Interviewer: The target is a polymerase nucleotidyl transferase domain-containing protein from Spirochaetota: MESANEIMNTILENKDRIKQYGVRKIGIFGSYARGEQNADSDVDLVAEFEDGAKNFDSYMELCFFLEEILHKKVDVLTPEGIDPLMKPGIEKETMYERL

The starting antibody Fv, numbered sequentially along each chain, is: VH: EVQLQQSGPELVQPGASVKISCKTSGYDFDNSVMHWVKQSHGKSLEWIGGIAVSKDMSSYKQSFKDKATLTVDKSSSTAYMELNSLTSEDSAVYYCATILFAYWGQGTLVTVSA VL: DILLTQSPAILSVSPGERVSFSCRASQSVSKYLHWFQQRINGSPRLLIEYASKLKSGIPSRFSGSGSGTDFTLTINSVESEDIADYYCQQTFKRPTTFGSGTKLEIK

A model of the two together, with the target as the first chain:
Amino acid sequence: MESANEIMNTILENKDRIKQYGVRKIGIFGSYARGEQNADSDVDLVAEFEDGAKNFDSYMELCFFLEEILHKKVDVLTPEGIDPLMKPGIEKETMYERL
Amino acid sequence: EVQLQQSGPELVQPGASVKISCKTSGYDFDNSVMHWVKQSHGKSLEWIGGIAVSKDMSSYKQSFKDKATLTVDKSSSTAYMELNSLTSEDSAVYYCATILFAYWGQGTLVTVSA
Amino acid sequence: DILLTQSPAILSVSPGERVSFSCRASQSVSKYLHWFQQRINGSPRLLIEYASKLKSGIPSRFSGSGSGTDFTLTINSVESEDIADYYCQQTFKRPTTFGSGTKLEIK
């Protein structure tokens, strides 16, 4: 069972490609961050884009690339759209890296 | 000038399949995402899925994962959507759209006869 | 999936009137909300992207505002060519979704 640290290491090994989608910061939250994941768990990610870089097509291509390198389904959020009621909980558990 | 030209209307029987084409010109097809959208009569627009042409990789709305298959032919700058196991609920106008939904094909009417 | 609720379902106005279309999202979509026009027998036409950015070639009488969950499309002075259905779309997350639509009629 991959850990959150192993997932993040894979992401960092591919950071040049991830930066090409306009991502400047990425974090892991959810079951992987809490150590509660199983073999079928989606990887919950938060991605912070450079100003003006996010659009639906770049978002889709980022998701495709992350699923390719992680061999897992991913669920990608951005910080600005997180439900305010959920945001404190997500930020407390998230393991972040700057790219 | 960006143009998306879709194949003509289809009248098909239940249980059949149909393959709709979307021929493109006037932009960089190879480095684009092509989207497909369903519009049933008198209803709103529903995203079916999208295909990143260079990667030949698709994402689908869950309800369409077993219904639609998206493919591309880079040599002819053409995108395709195949709909399988057709029922009357699949009767709709189907659109291709690209460049963040800024350009749309003219639509393809699919009618599934009773 | 993010639900977009448009109201009212039908707007009936006279030429030259100011009209506003409402779109509400079931959760925040930040600024990732776009507006389309669809005339009878036509394809959707992108008017406004990212809540307020007017697309090139769209008349300046169209404008958009809002962020988060509440968005508005405004036509400052309606013209007969504006008779159409209007849809909002969110592209914040997959699947991208469209609103139920508002029909604009001219009295």

All structures and outcomes here are predicted, and none is measured.

What does heavy-chain Lys55→Arg do?

Designer: Predicted binding is about the same, so the starting design remains the parent. Lysine sits near the target's like-charged Arg17. Arginine does too, but also hydrogen-bonds to target Tyr21, forms salt bridges with Glu61 and Glu68, and lies against Phe64 and Phe65. These contacts don't explain the lack of gain.

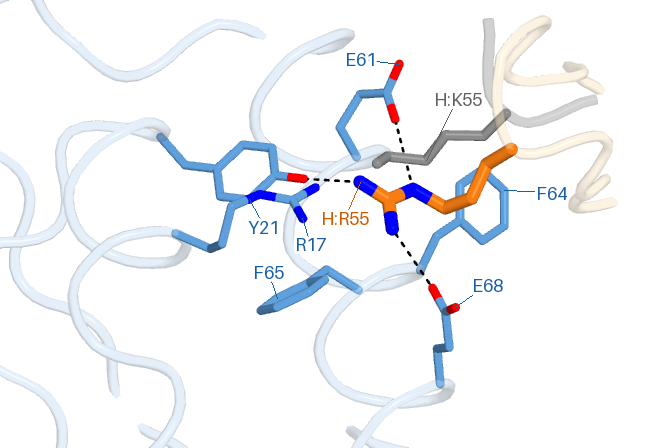
Heavy-chain Lys55→Arg, old side chain gray and new orange, with target Arg17, Tyr21, Glu61, Phe64, Phe65 and Glu68 in blue. Throughout, dashed lines are the polar contacts of just the one model drawn; the text follows the consensus of the predictions, so the two can differ.

Interviewer: And heavy-chain Ala52→Leu with light-chain Tyr32→Gly/Phe92→Trp?

Designer: This candidate is predicted to bind far more weakly, with no reliable placement. In the parent, Ala52 meets target Glu61 and Phe64, Tyr32 meets Lys54 and Glu80, and Phe92 meets Lys54 and Gly81. Crowding or the missing tyrosine ring could be responsible.

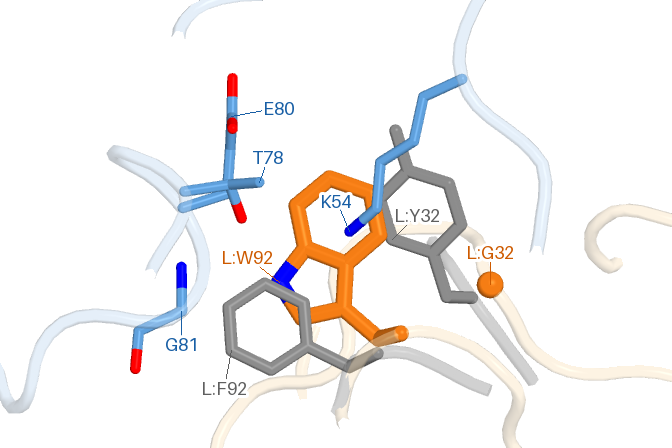
Light-chain Tyr32→Gly/Phe92→Trp with target Lys54, Glu80 and Gly81.

Interviewer: What about heavy-chain Phe101→Leu with light-chain Ser28→Asp/Phe92→Met?

Designer: They are predicted to weaken binding greatly, and the complex becomes uncertain. The binder loses aromatic rings against target Phe56 and Gly81 and gains a negative charge near target Glu80. Any of these could hurt.

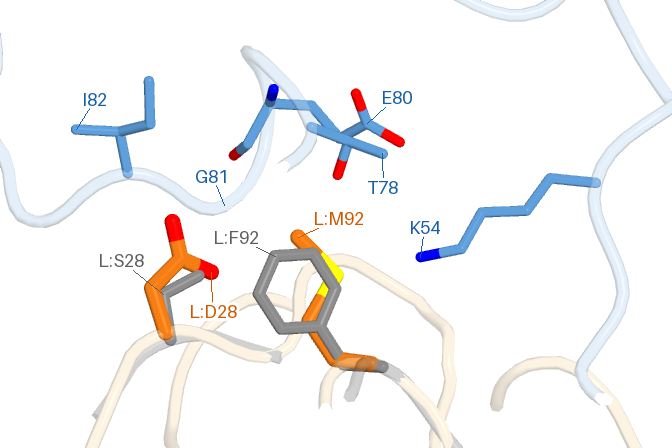
Light-chain Ser28→Asp/Phe92→Met overlaid on the parent's pose, with target Lys54, Glu80 and Gly81.

Interviewer: Heavy-chain His35→Asn/Ala52→Tyr with light-chain Tyr32→Phe?

Designer: The candidate is expected to bind much more weakly, without a dependable pose. His35 normally touches target Phe56 and Met60 and hydrogen-bonds to Asp57. Asparagine may not reach as well, or tyrosine may overfill alanine's space, but the mutations can't be separated.

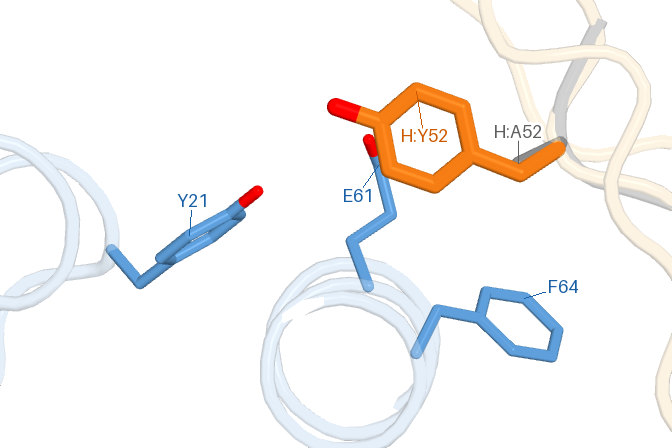
Heavy-chain Ala52→Tyr overlaid on the parent's pose, with target Tyr21, Glu61 and Phe64.

Interviewer: How about heavy-chain Ser59→Thr/Leu100→Ser with light-chain Ser30→Trp?

Designer: Predicted binding barely moves, and the parent stays. Leu100 rests against target Asn55, Phe56 and Asp57, whereas serine hydrogen-bonds to Asn55 and Asp57, perhaps a fair exchange. Thr59 adds target Met60 to its Phe64 contact, and Trp30 touches target Glu80 as serine does.

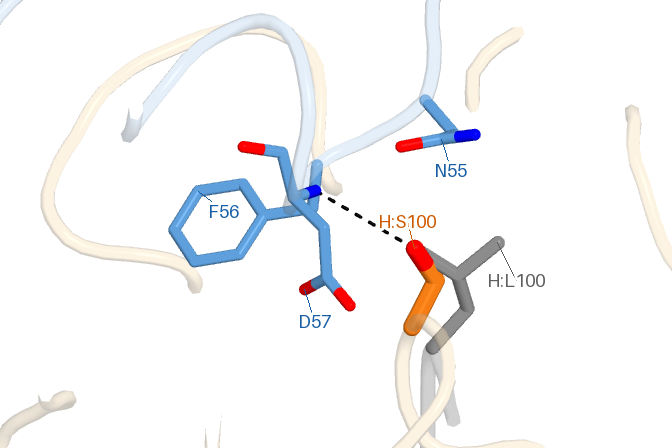
Heavy-chain Leu100→Ser with target Asn55, Phe56 and Asp57.

Interviewer: And heavy-chain Leu100→Arg alone?

Designer: That is predicted to weaken binding. The antibody shifts, and arginine meets target Glu68 instead of Asn55, Phe56 and Asp57. Heavy-chain Trp47 and light-chain Arg94 both lose target Phe56. The long, charged side chain apparently doesn't fit leucine's site.

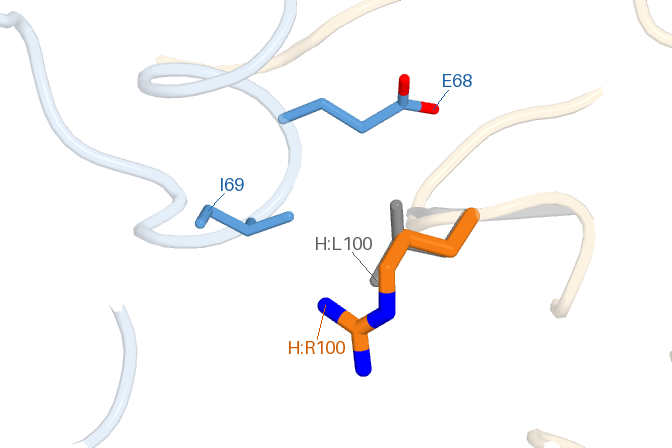
Heavy-chain Leu100→Arg with target Glu68 and Ile69, the parent overlaid on the new pose.

Interviewer: What happens with light-chain Thr91→Asp/Thr96→Ala?

Designer: This candidate is predicted to bind more tightly and becomes the parent. Both positions touch target Phe56 before and after. Elsewhere, heavy-chain Val33 gains target Met60, while light-chain Tyr32 loses its hydrogen bond to target Glu80. The fit around Phe56 may adjust, but the contacts offer no clear explanation, and neither mutation can be credited alone.

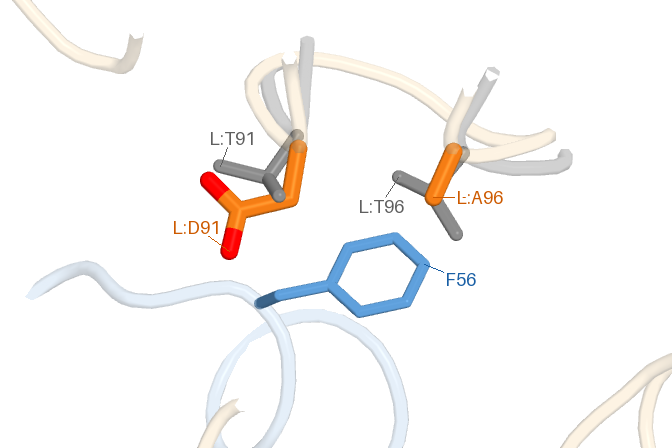
Light-chain Thr91→Asp/Thr96→Ala with target Phe56.

Interviewer: Heavy-chain Gly50→Trp/Leu100→His/Phe101→Leu?

Designer: Binding is predicted to weaken sharply, with no trustworthy arrangement. Gly50 only grazes target Met60 and Phe64, yet there may be no room for tryptophan. The other mutations replace hydrophobic side chains that flank target Phe56.

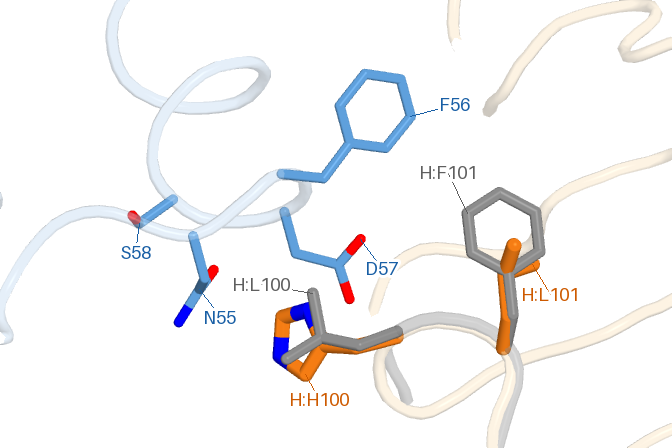
Heavy-chain Leu100→His/Phe101→Leu overlaid on the parent's pose, with target Asn55, Phe56 and Asp57.

Interviewer: What of heavy-chain Ser58→Ile with light-chain Phe92→Gln/Arg94→Ala?

Designer: Predicted binding is essentially unchanged, so they aren't kept. Gln92 trades packing against target Glu80 and Gly81 for hydrogen bonds to Lys54 and Thr78. Ala94 retains target Phe56 but loses Met60 and Cys63, and position 58 stays peripheral. Gains and losses may cancel.

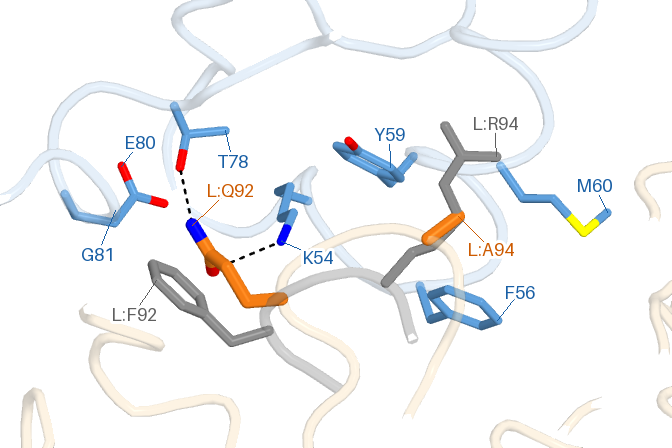
Light-chain Phe92→Gln/Arg94→Ala with target Lys54, Phe56, Met60 and Thr78.

Interviewer: Heavy-chain Val33→Leu with light-chain Tyr32→Leu/Tyr50→Met?

Designer: The candidate is predicted to bind far more weakly and can't be placed reliably. Val33 fits against target Asp57, Met60 and Glu61, where leucine may be too large. Replacing Tyr32 also removes its hydrogen bond to the backbone of target Lys54, while Tyr50 only brushes target Asn55.

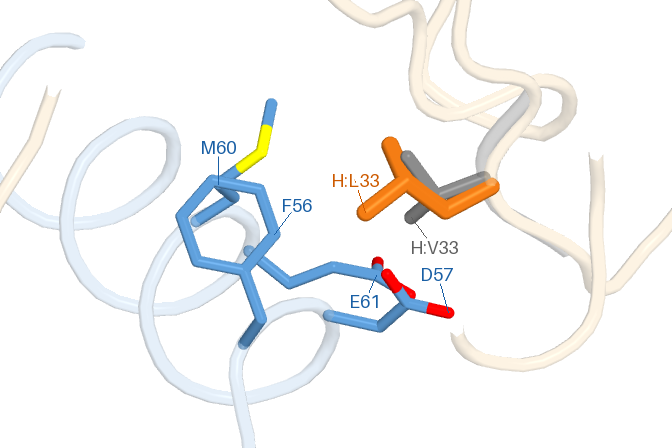
Heavy-chain Val33→Leu overlaid on the parent's pose, with target Asp57, Met60 and Glu61.

Interviewer: And heavy-chain Val33→Ile with light-chain Tyr32→Phe?

Designer: These too are predicted to weaken binding greatly, leaving the pose in doubt. Both changes are small: isoleucine adds a carbon beside the target's helix, and phenylalanine lacks the hydroxyl that bonds to target Lys54. This pair alone can't show which matters.

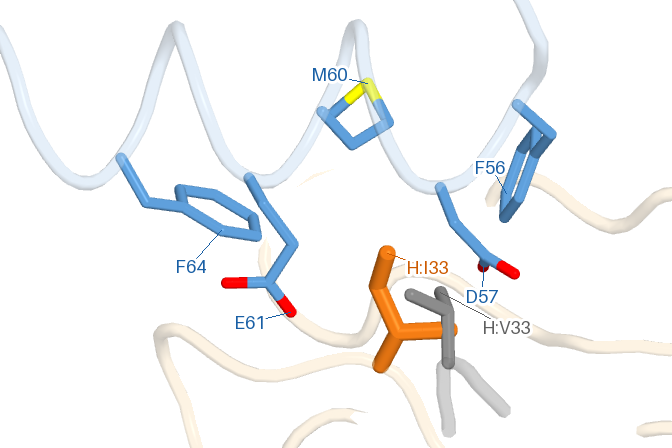
Heavy-chain Val33→Ile with target Asp57, Met60 and Glu61.

Interviewer: What does heavy-chain Lys55→Arg do in the current parent?

Designer: Here it is predicted to strengthen binding, and it is carried forward. Lysine touches only target Phe65. Arginine's broad charged group bridges target Glu61 and Glu68 and hydrogen-bonds to Tyr21, while the side chain lies against Phe64 and Phe65. That plausibly outweighs repulsion from target Arg17. The same contacts bring no gain in the starting design, so the benefit seems to depend on the light-chain mutations.

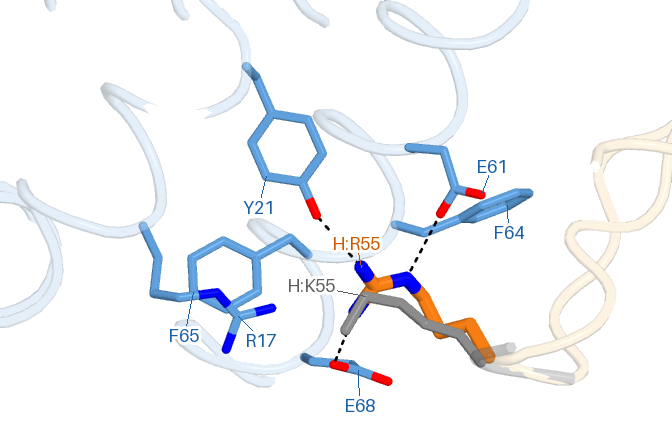
Heavy-chain Lys55→Arg with target Arg17, Tyr21, Glu61, Phe64, Phe65 and Glu68.

Interviewer: Heavy-chain Leu100→Gly with light-chain Tyr32→Arg?

Designer: This candidate is predicted to bind more weakly. Glycine keeps the backbone hydrogen bond to target Asp57 but loses leucine's packing. Arg32 still bonds to the backbone of target Lys54, but puts a positive charge beside that lysine. Either could outweigh a salt bridge gained between light-chain Arg94 and target Glu67.

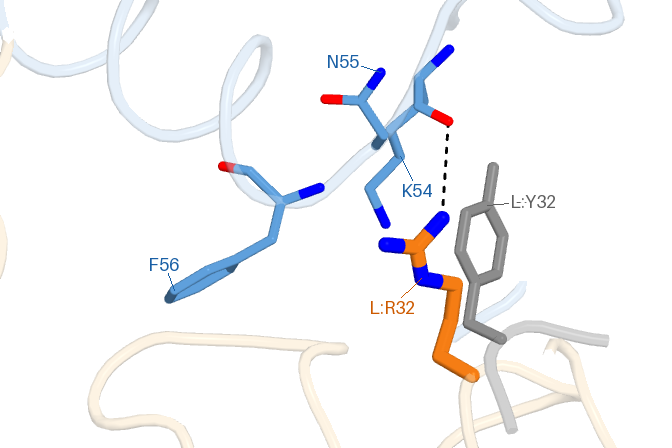
Light-chain Tyr32→Arg with target Lys54, Asn55 and Phe56.

Interviewer: How about heavy-chain Ser59→Arg with light-chain Tyr32→Trp/Asp91→Ala?

Designer: Together they are predicted to weaken binding severely. Arg59 gains a salt bridge to target Glu67, and Ala91 still touches target Phe56. However, Trp32 loses the bond to target Lys54, heavy-chain Arg55 loses target Phe64, and light-chain Lys93 loses its bond to target Gly81. Added bulk may unsettle the neighbours, though the contacts only partly explain so large a drop.

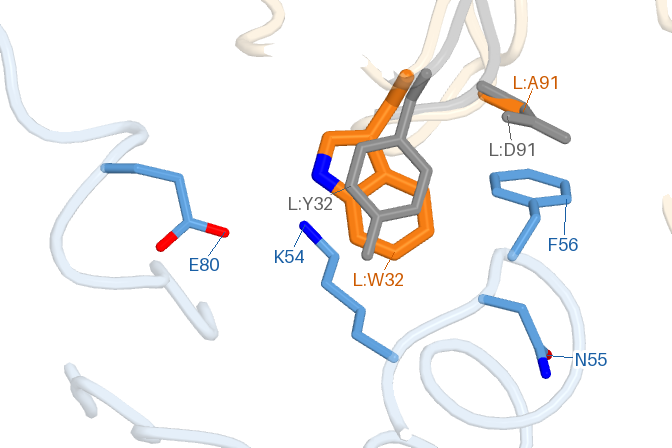
Light-chain Tyr32→Trp/Asp91→Ala with target Lys54, Asn55 and Phe56.

Interviewer: Heavy-chain Ser32→Asn/Leu100→Gln?

Designer: The candidate is expected to bind more weakly. Gln100 adds a hydrogen bond to target Asp57 but leaves Phe56, and Asn32 loses a faint contact with target Glu61. Lost hydrophobic packing may contribute, although the earlier Ser100 candidate gives it up without a net cost.

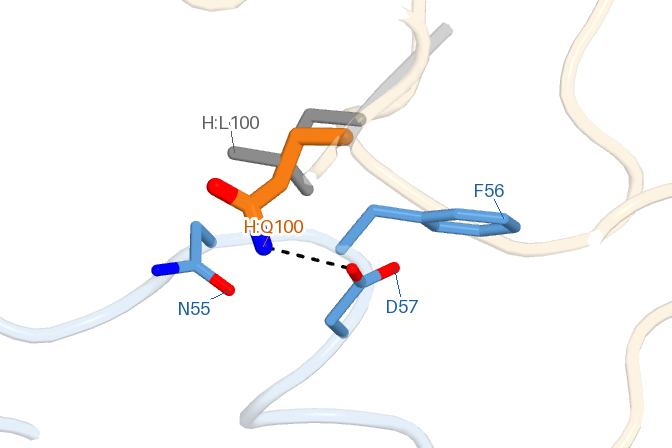
Heavy-chain Leu100→Gln with target Asn55, Phe56 and Asp57.

Interviewer: And heavy-chain Ala52→Ser/Ile99→Leu with light-chain Tyr32→Phe?

Designer: This combination is predicted to bind more tightly, making it the parent. Ser52 stays small, keeps target Phe64 and adds a hydrogen bond to Glu61, a plausible but unisolated source of the gain. Position 99 still only skims target Asp57. Phe32 rests against target Lys54 without tyrosine's hydrogen bond, which suggests that the earlier Phe32 candidates suffer mainly from their heavy-chain mutations.

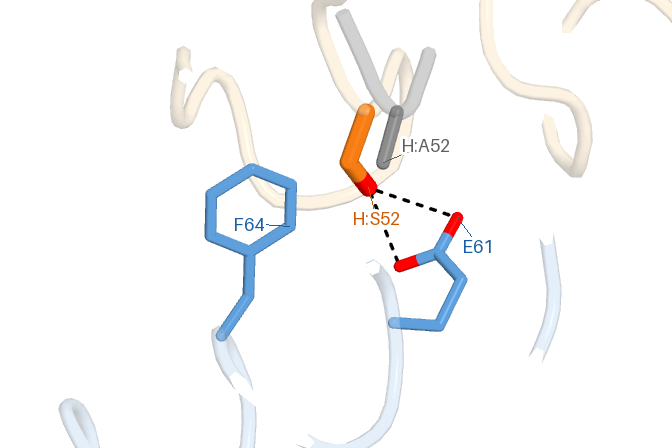
Heavy-chain Ala52→Ser with target Glu61 and Phe64.

Interviewer: What about light-chain Phe92→Asp?

Designer: Predicted binding holds level, so the parent stays. Aspartate keeps the backbone hydrogen bond to target Lys54 and adds a salt bridge to it, perhaps offsetting the lost packing against Glu80 and Gly81.

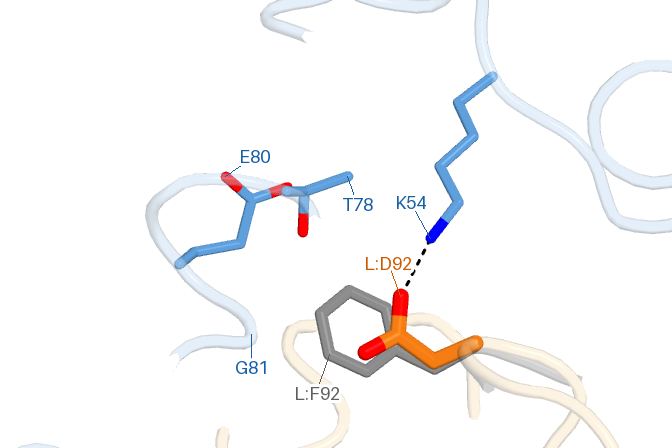
Light-chain Phe92→Asp with target Lys54, Glu80 and Gly81.

Interviewer: Which design is best overall?

Designer: The one carrying heavy-chain Ala52→Ser/Lys55→Arg/Ile99→Leu and light-chain Tyr32→Phe/Thr91→Asp/Thr96→Ala. It is predicted to bind far more tightly than the start, with a confidently modelled interface. Its sequence is: VH: EVQLQQSGPELVQPGASVKISCKTSGYDFDNSVMHWVKQSHGKSLEWIGGISVSRDMSSYKQSFKDKATLTVDKSSSTAYMELNSLTSEDSAVYYCATLLFAYWGQGTLVTVSA VL: DILLTQSPAILSVSPGERVSFSCRASQSVSKFLHWFQQRINGSPRLLIEYASKLKSGIPSRFSGSGSGTDFTLTINSVESEDIADYYCQQDFKRPATFGSGTKLEIK

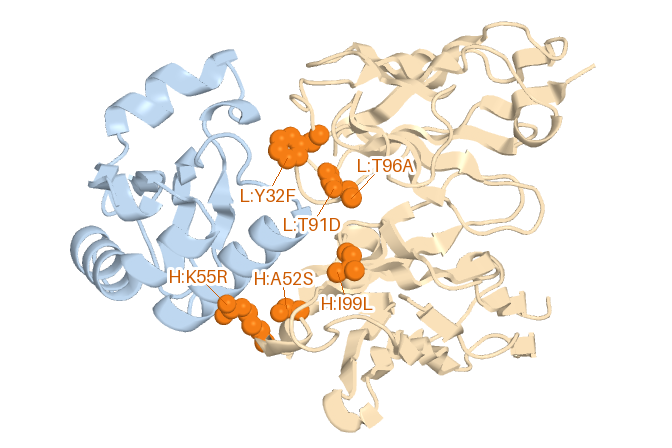
The final complex, target pale blue and binder pale orange, with mutated side chains as orange spheres.

Interviewer: What does this target want from a binder?

Designer: The predictions favor enclosing target Phe56, largely with aromatic and hydrophobic side chains: heavy-chain His35, Trp47, Leu100 and Phe101, joined by light-chain Asp91, Arg94 and Ala96. His35 and the Leu100 backbone also hydrogen-bond to target Asp57.

Along the target's acidic and aromatic helix, they favor a compact valine at heavy-chain 33, a small residue such as serine at 52, and arginine at 55 to reach target Glu61 and Glu68. Beside target Lys54, phenylalanine or tyrosine suits light-chain 32, while light-chain 92 accepts either packing or polar contacts.

They disfavor arginine at heavy-chain 100 and, judging only from combined mutations, extra bulk at heavy-chain 33, 50 or 52 and loss of the heavy-chain Phe101 ring. An added salt bridge is not enough by itself, and appears to help only when the surrounding fit supports it.